Substitutions in an antibody Fv against a DUF1033 protein

The target, a DUF1033 domain-containing protein from Bacillales: MYTIIYMKADYEPWWKFEGWEAFIQTNETFETEEQFESALQTKLQHFRLTYDNEETKEGGFWAFWSEDESVFCEACDDDVQIYHGIIALKSEK

The starting antibody Fv: VH: EVQLVQSGAEVKKPGSSVKVSCKASGYTFTRYSMHWVRQAPGQGLEWIGEILTRPGGTKYNQKFKDRATLTVDKSTSTAYMELSSLRSEDTAVYYCARSNYGSAYVYLDVWGQGTLVTVSS VL: DIQMTQSPSSVSASVGDRVTITCKASQSIYNYLAWYQQKPGKSPKLLIYKAGTLASGVPSRFSDSGSGTDFTLTISSLQPEDFATYFCQQDYESPFTFGGGTKVEIK

Backbone model:
């Protein structure tokens, strides 16, 4: 089974801090690797056109952001960056 | 100069709790994460968890999730680790260590001096 | 959890010797590996991160190699101040586990 997760949080998707599942926006599953790779490349192309910034982590993680998309963090006494995260998962059979 | 200064050694009885402090200086406290690592006498290093200065910015080693609590006080640039339901195998030196936030890599570039916690009856 | 197996557990060597220490991960950690040095009675000190980048102030006699599951720390010419215990740590996936350590003793 193959999965693409889109999440929106004030941290990159590879951190997976406690409760990170609450920030998942979409969770898409695919039966074949071909369907999964096609959907992933389509989603990545769309995000690259939408956001100016991108960072990656090996193993299927992408973070996208626009620098002007932020939210005030009272605990930080500062604004924090909002990230649009993509997680690609391949289940072992 | 970047420094992490920890509270002093503690002797505790089984079943009690301990709270270790880690005061940071020489850098912008809210721009780094703080990690906690312990080392039992004569043994290796064990990662406990990490914390950022924001709600939901915690992550724990599952081994400690029911007993460890990480907090920060940004007004004093101080991180805290509390461990409850102590037992003799919790006897260790407890370290705080910082990591740069905003990188996919997690490397602990500055360490506190360590706090010996001894659990004995 | 990702297990980090470090070997040897100890090594005795002379000043000037080449010392190698290995670290093996139970699954691929790509290049998400760091090395630490700990002298007796002291806190660990970062030596190498990103499986190849020397931390500030670390002598060039320290290097590492590897990716995926197998990693090696090399001290190309052992110095008296290198007497310490060395730990690897994976930083790919929490819990960020450490190897068991390698004690380097100067003959």
């Amino acid at each position: 089974m193959y999965t693409i997760i889109y999440m929106k949080a004030d941290y990159e998707p590879w951190w997976k801090f406690e409760g990170w599942e609450a920030f998942i926006q979409t969770n898409e599953t695919f039966e074949t690797e071909e369907q999964f790779e096609s959907a992933l490349q389509t989603k990545l192309q769309h995000f690259r056109l939408t956001y100016d910034n991108e960072e990656t982590k090996e193993g299927g993680f992408w973070a996208f952001w626009s620098e002007d998309e932020s939210v005030f963090c009272e605990a930080c006494d500062d604004d924090v960056q909002i990230y649009h995260g993509i997680i690609a998962l391949k289940s072992e059979k | 100069e970047v420094q992490l200064v920890q509270s002093g050694a503690e002797v505790k009885k089984p079943g009690s709790s301990v709270k270790v402090s880690c005061k940071a200086s020489g850098y912008t406290f809210t721009r780094y994460s703080m990690h906690w690592v312990r080392q039992a006498p004569g043994q290796g290093l064990e990662w406990i968890g990490e914390i950022l200065t924001r709600p939901g910015g915690t992550k724990y080693n599952q081994k400690f999730k029911d007993r460890a609590t990480l907090t920060v006080d940004k007004s004093t640039s101080t991180a805290y680790m509390e461990l409850s339901s102590l037992r003799s195998e919790d006897t260790a030196v407890y370290y705080c260590a910082r990591s740069n936030y905003g990188s996919a890599y997690v490397y602990l570039d500055v360490w506190g001096q360590g706090t010996l916690v001894t659990v004995s009856s | 959890d990702i297990q980090m197996t470090q070997s040897p557990s100890s090594v005795s060597a002379s000043v000037g010797d080449r010392v190698t220490i290995t670290c093996k991960a139970s699954q691929s950690i790509y290049n998400y590996l760091a090395w630490y040095q700990q002298k007796p009675g002291k806190s660990p000190k970062l030596l190498i991160y990103k499986a190849g980048t020397l931390a500030s102030g670390v002598p060039s006699r320290f290097s590492d190699s590897g990716s995926g599951t197998d990693f090696t720390l090399t001290i190309s010419s052992l110095q008296p101040e290198d007497f310490a215990t060395y730990f690897c740590q994976q930083d790919y996936e929490s819990p960020f586990t450490f190897g068991g350590g390698t004690k380097v003793e100067i003959k």

Residues are numbered sequentially along each chain, not by an antibody scheme. The target site combines the aromatic Trp14, Trp15 and Phe17 with acidic residues such as Asp10 and Glu18, a stretch from Glu55 to Gly59, and a patch around Cys76. The heavy chain covers the aromatics and reaches that patch, while light Tyr30, Tyr32 and Tyr92 meet target Lys57 to Gly59.

All structures and outcomes here are computed predictions, and real binding may differ. Each variant is built from and compared with the parent, the best design so far.

1. Heavy glycine 57 to proline, with light tyrosine 30 to glutamate, makes predicted binding far weaker. In the parent, the glycine grazes target Phe17 and the tyrosine rests on target Glu58 and Gly59. The variant cannot be placed reliably. Proline may strain its loop, or glutamate may repel Glu58, but the two effects are not separated.

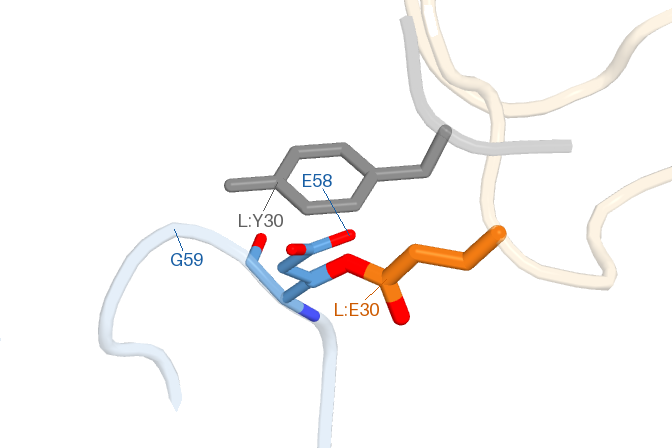
Light tyrosine 30 to glutamate, with the old side chain gray, the new one orange, and target Glu58 and Gly59 blue. The close-ups each come from a single predicted structure, whose polar contacts are dashed; the discussion ignores those that don't recur across predictions.

2. With heavy lysine 59 to glycine, alanine 104 to tyrosine and valine 106 to phenylalanine, predicted affinity falls sharply. The lysine originally hydrogen-bonds to the target backbone at Trp15 and Lys16, while the alanine and valine sit against the target tryptophans. No dependable complex emerges, so lost bonds and crowding by the new rings are only possible explanations.

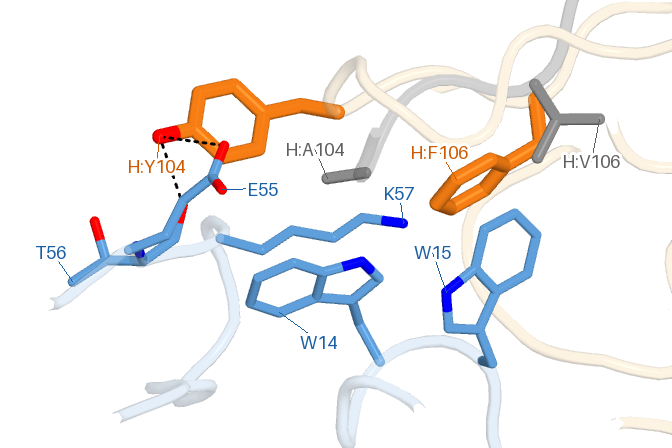
Heavy alanine 104 to tyrosine and valine 106 to phenylalanine, near target Trp14, Trp15 and Lys57.

3. Heavy alanine 104 to lysine comes with light tyrosine 92 to glutamine, and the modelled interaction gets stronger. The lysine, in CDR-H3, keeps alanine's contacts with target Trp14 and Lys57, adding a salt bridge to Glu55 and a hydrogen bond to the Thr56 backbone. The glutamine retains the bonds to the target backbone but loses the ring's packing. Lysine's long, positively tipped chain plausibly explains the gain, though it is not tested alone. This variant becomes the parent.

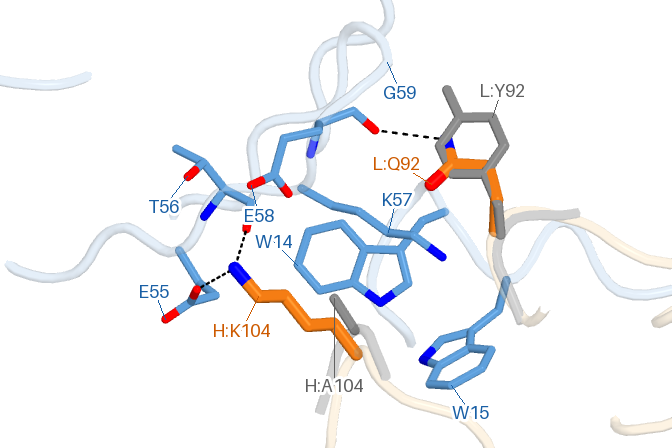
Heavy alanine 104 to lysine and light tyrosine 92 to glutamine, with target Trp14 and Glu55 to Gly59.

4. Light tyrosine 30 to arginine leaves predicted binding much weaker, with no trustworthy placement on the target. A positive charge might seem suited to target Glu58, but the result suggests that the flat ring lying against Glu58 and Gly59 matters more than matching charges.

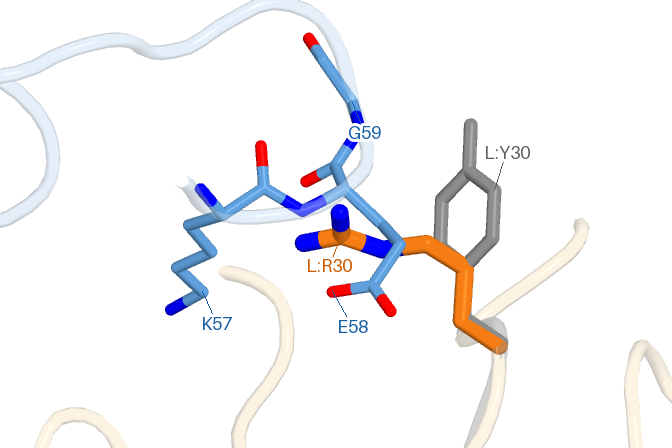
Light tyrosine 30 to arginine, overlaid on the parent's pose beside target Lys57, Glu58 and Gly59.

5. Light tyrosine 32 to glutamine and glutamine 92 to tryptophan make the modelled interaction far weaker. The parent's tyrosine lies against target Lys57 and Glu58 and hydrogen-bonds to the latter. The new contacts are too uncertain to read; losing that ring or forcing a bulky tryptophan against the same stretch could be responsible.

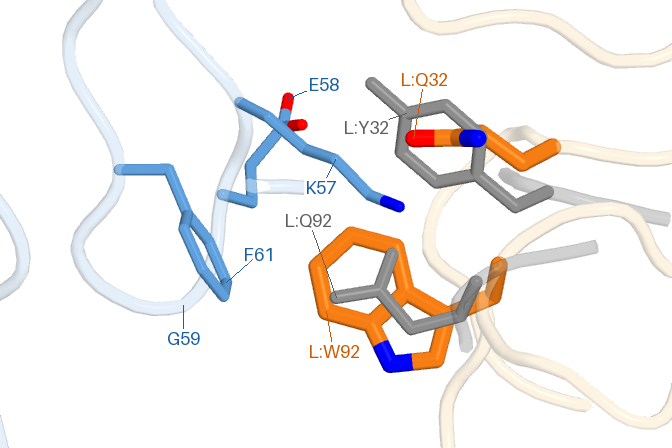
Light tyrosine 32 to glutamine and glutamine 92 to tryptophan, near target Lys57, Glu58 and Phe61.

6. Heavy threonine 53 to isoleucine leaves predicted affinity about the same. Both side chains only brush the target around Ala75 and Cys76, so the added hydrophobic surface probably has little to bury against. The parent keeps threonine.

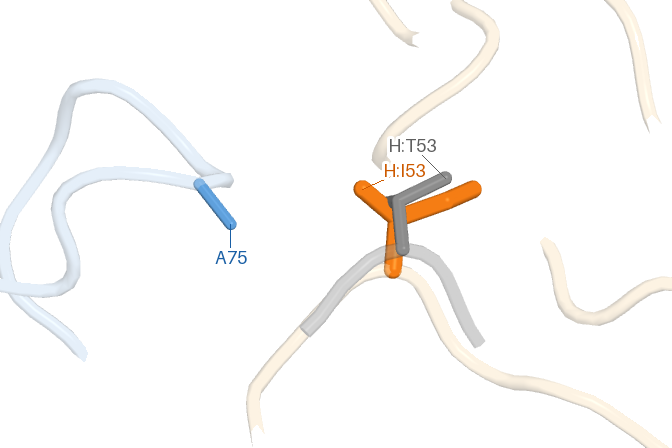
Heavy threonine 53 to isoleucine, beside target Ala75.

7. With heavy glycine 57 to histidine, predicted affinity rises. Where glycine hardly reaches target Phe17, this CDR-H2 histidine nestles against Asp10, Tyr11 and Phe17 and hydrogen-bonds to Asp10. Its polar ring appears to suit a spot that is both aromatic and acidic. Nearby, heavy Arg54 trades a bond to the target Asp10 backbone for a salt bridge with Asp78. The histidine is carried forward.

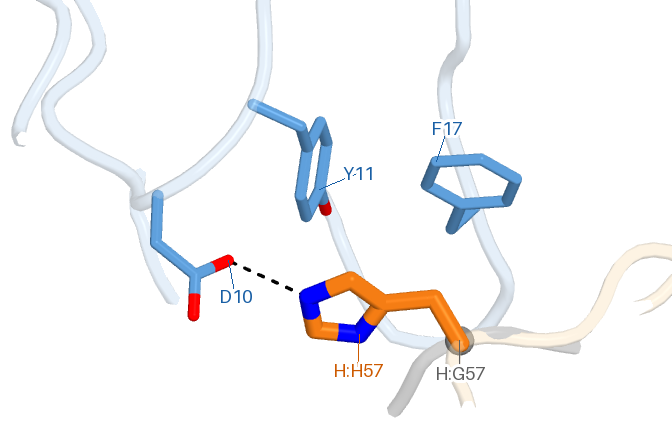
Heavy glycine 57 to histidine, among target Asp10, Tyr11 and Phe17.

8. Heavy proline 55 to alanine and histidine 57 to phenylalanine give weaker predicted binding. Alanine gives up proline's contacts with target Cys73 and Cys76. Phenylalanine still meets target Tyr11 and Phe17, but its ring cannot hydrogen-bond to Asp10. Either loss could contribute.

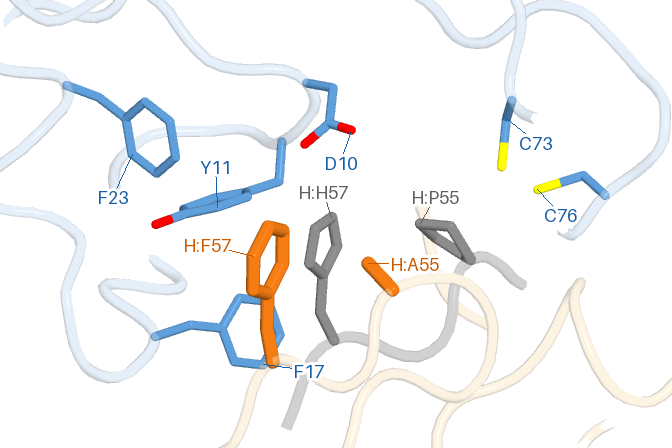
Heavy proline 55 to alanine and histidine 57 to phenylalanine, with target Asp10, Tyr11, Phe17, Cys73 and Cys76.

9. After light glutamine 92 to leucine, the modelled interaction is essentially unchanged. The hydrogen bond to the target Glu58 backbone disappears, while the one to Lys57 survives because it uses the antibody's main chain. The side-chain bond thus seems dispensable. The parent stays as it is.

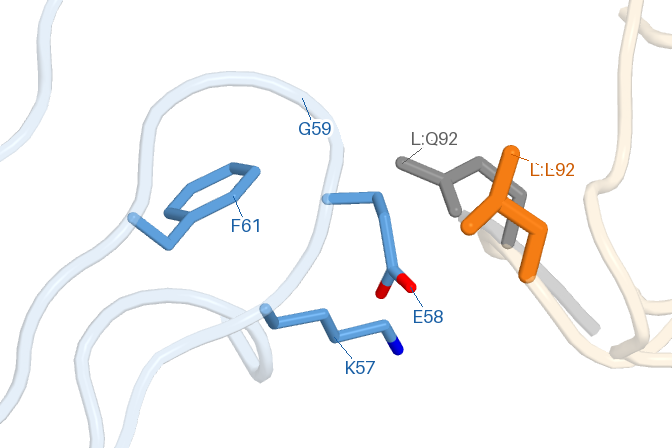
Light glutamine 92 to leucine, near target Lys57, Glu58 and Gly59.

10. Heavy histidine 57 to isoleucine, paired with heavy lysine 59 to tyrosine, makes predicted affinity fall steeply. The antibody shifts, bringing isoleucine to target Cys76 and Val80 and tyrosine to Tyr11 and Phe17. Hydrogen bonds to target Asp10 and the Lys16 backbone vanish, and heavy Glu50 and Leu52 leave target Phe17. The new hydrophobic contacts apparently cannot replace that arrangement.

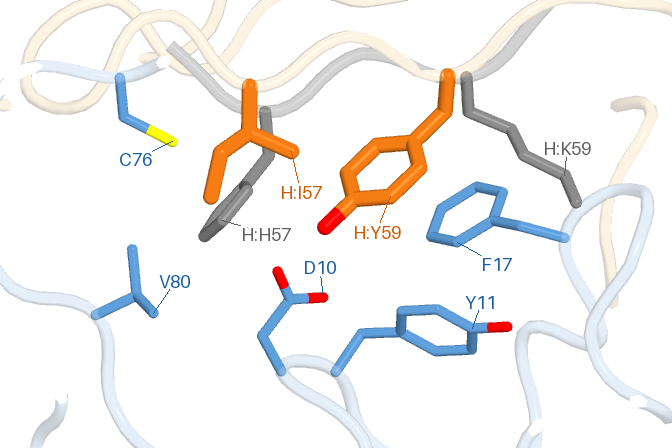
Heavy histidine 57 to isoleucine and lysine 59 to tyrosine, with the parent overlaid on the new pose near target Tyr11, Phe17, Cys76 and Val80.

11. With heavy serine 103 to histidine and light tyrosine 30 to glycine, the modelled interaction gets weaker. Serine scarcely meets the target, whereas histidine hydrogen-bonds to target Glu12, bonds through its backbone to Trp14, and touches Trp65. Glycine, however, abandons target Glu58 and Gly59. Losing the tyrosine ring probably outweighs the additions, consistent with variant 4.

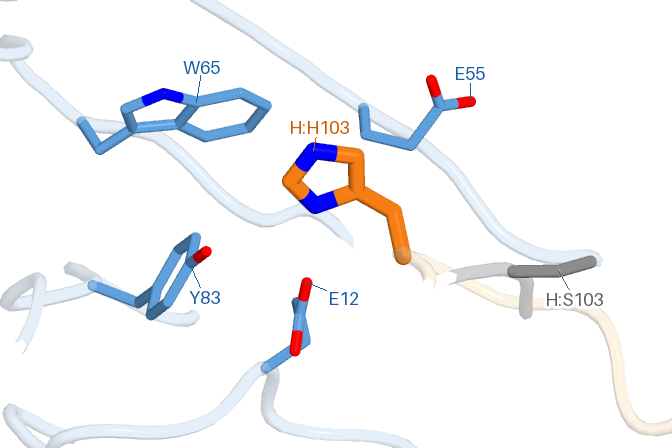
Heavy serine 103 to histidine, with target Glu12, Glu55, Trp65 and Tyr83.

12. Heavy lysine 104 to glutamate and light tyrosine 32 to asparagine make predicted binding far weaker. No reliable arrangement is found. Judging from the parent, a salt bridge to target Glu55 would become a repulsion, and asparagine would cover less of target Lys57 and Glu58 than tyrosine does.

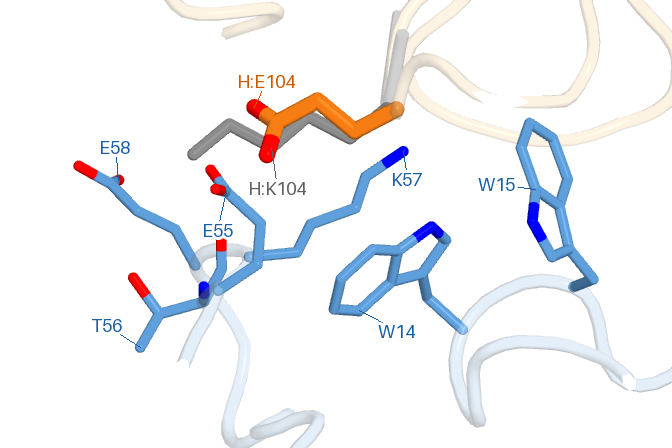
Heavy lysine 104 to glutamate, near target Trp14, Glu55, Thr56 and Lys57.

13. For heavy serine 103 to threonine, predicted affinity holds roughly steady. Either residue only skims target Trp15. Heavy Tyr101 gains contact with that tryptophan, without evident benefit, and the substitution is not adopted here.

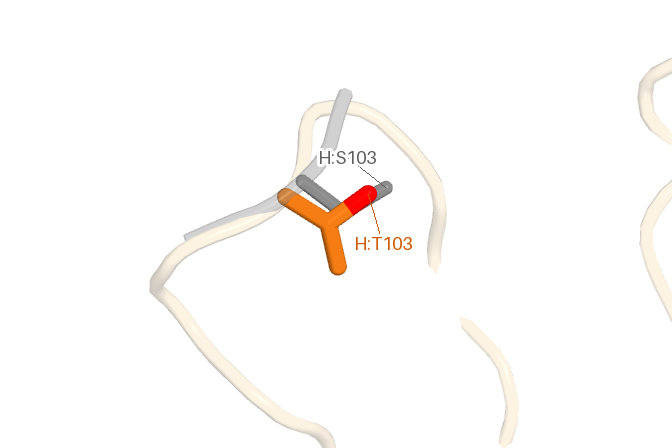
Heavy serine 103 to threonine, with no target residue close enough to draw.

14. Heavy proline 55 to arginine makes little difference to predicted binding. Proline's contacts with target Cys73 and Cys76 give way to contacts with Cys76 and Val80 and a hydrogen bond to the Asp10 backbone. This looks like an even exchange, and the parent is retained.

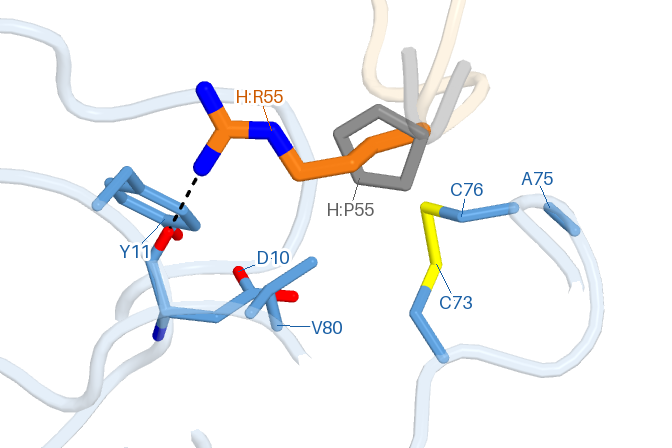
Heavy proline 55 to arginine, with target Asp10, Cys73, Cys76 and Val80.

15. With heavy leucine 52 to tryptophan, the modelled interaction stays about as strong. The larger side chain extends from target Phe17 to Tyr11 and Trp15 as well. The contacts do not explain why this brings no gain, and leucine stays.

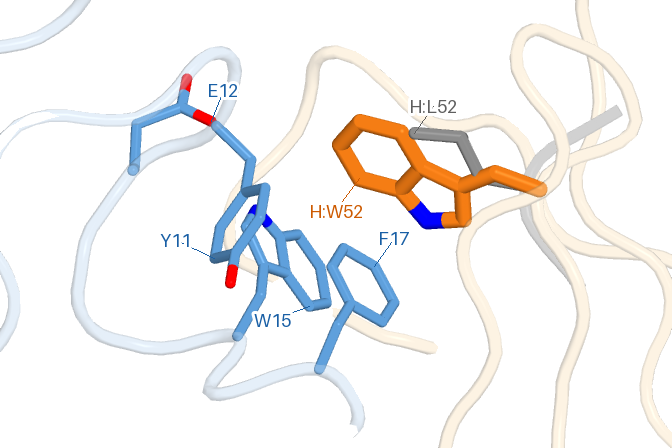
Heavy leucine 52 to tryptophan, among target Tyr11, Trp15 and Phe17.

16. Heavy proline 55 to serine, heavy serine 103 to threonine and light glutamine 92 to leucine together make predicted binding stronger. Serine sits more loosely than proline at the target cysteines, threonine stays peripheral, and leucine keeps the main-chain bond to target Lys57. Heavy Tyr101 gains contact with target Trp15, as in variant 13, so the contacts offer no clear explanation. Threonine and leucine are each neutral alone, which leaves either the new serine or the combination as the likely cause. All three enter the parent.

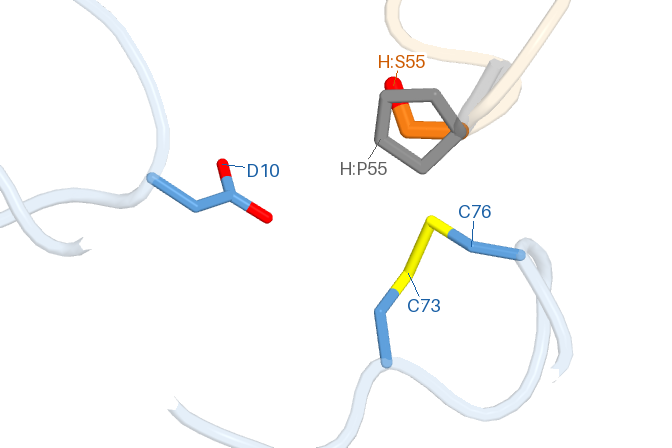
Heavy proline 55 to serine, near target Asp10, Cys73 and Cys76.

17. Heavy lysine 104 to glutamate accompanies light tyrosine 32 to alanine, and predicted affinity falls a long way. As in variant 12, the complex is too uncertain to interpret. Both variants reverse the charge facing target Glu55 and remove the ring from target Lys57 and Glu58, so neither shows which change costs more.

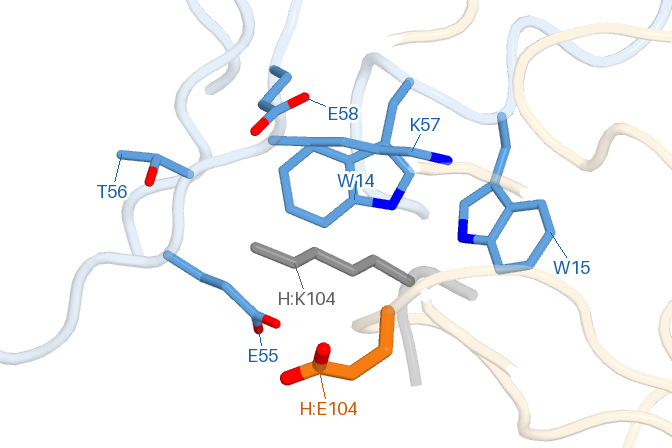
Heavy lysine 104 to glutamate, beside target Trp14, Trp15 and Glu55 to Glu58.

18. With heavy lysine 59 to threonine, heavy tyrosine 101 to threonine and light aspartate 91 to leucine, the modelled interaction gets much weaker. No credible placement results. The short threonines may fail to reach target Lys16, Phe17 and Trp15, while leucine removes a negative charge near target Lys57. Their separate shares are unknown.

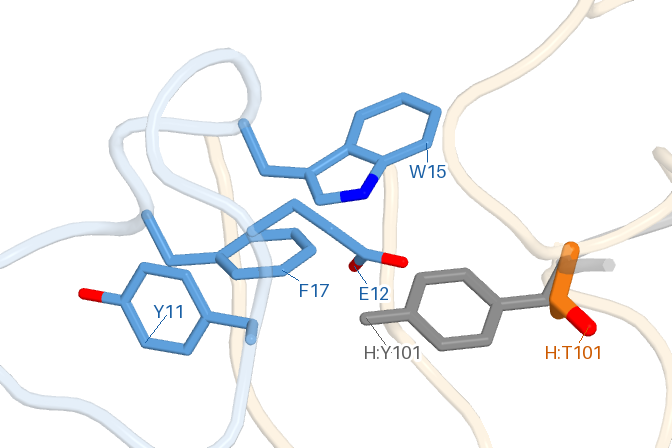
Heavy tyrosine 101 to threonine, overlaid on the parent's pose near target Tyr11, Glu12, Trp15 and Phe17.

The best design is variant 16, with far stronger predicted binding than the start and a confidently modelled interface. It carries heavy Ser55, His57, Thr103 and Lys104, and light Leu92.

Its sequence: VH: EVQLVQSGAEVKKPGSSVKVSCKASGYTFTRYSMHWVRQAPGQGLEWIGEILTRSGHTKYNQKFKDRATLTVDKSTSTAYMELSSLRSEDTAVYYCARSNYGTKYVYLDVWGQGTLVTVSS VL: DIQMTQSPSSVSASVGDRVTITCKASQSIYNYLAWYQQKPGKSPKLLIYKAGTLASGVPSRFSDSGSGTDFTLTISSLQPEDFATYFCQQDLESPFTFGGGTKVEIK

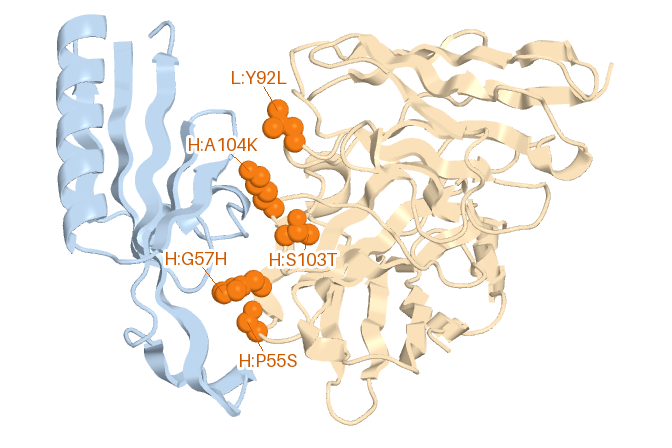
The whole final complex, with the target pale blue, the antibody pale orange, and side chains that differ from the start as orange spheres.

Against this target, the predictions favor side chains that combine packing with a well-placed polar group. Heavy 57 suits a hydrogen-bonding ring at target Asp10, Tyr11 and Phe17, the only gain traced to a single substitution. Combined substitutions support lysine at heavy 104, spanning target Trp14 and Glu55, and at heavy 59, reaching the target Lys16 backbone. Tyrosines are favored at light 30 and, less directly, light 32, around target Glu58. Heavy Tyr101 and Val106 cover target Trp15, while heavy Glu50 and Leu52 cover Phe17.

Heavy 52, 53, 55 and 103 and light 92 tolerate some variation, though extra contacts alone need not raise predicted affinity. The predictions argue against replacing those light-chain tyrosines and, with the caution that these changes come only in combinations, against an acid at heavy 104, a nonpolar side chain at heavy 57 or a short one at heavy 59.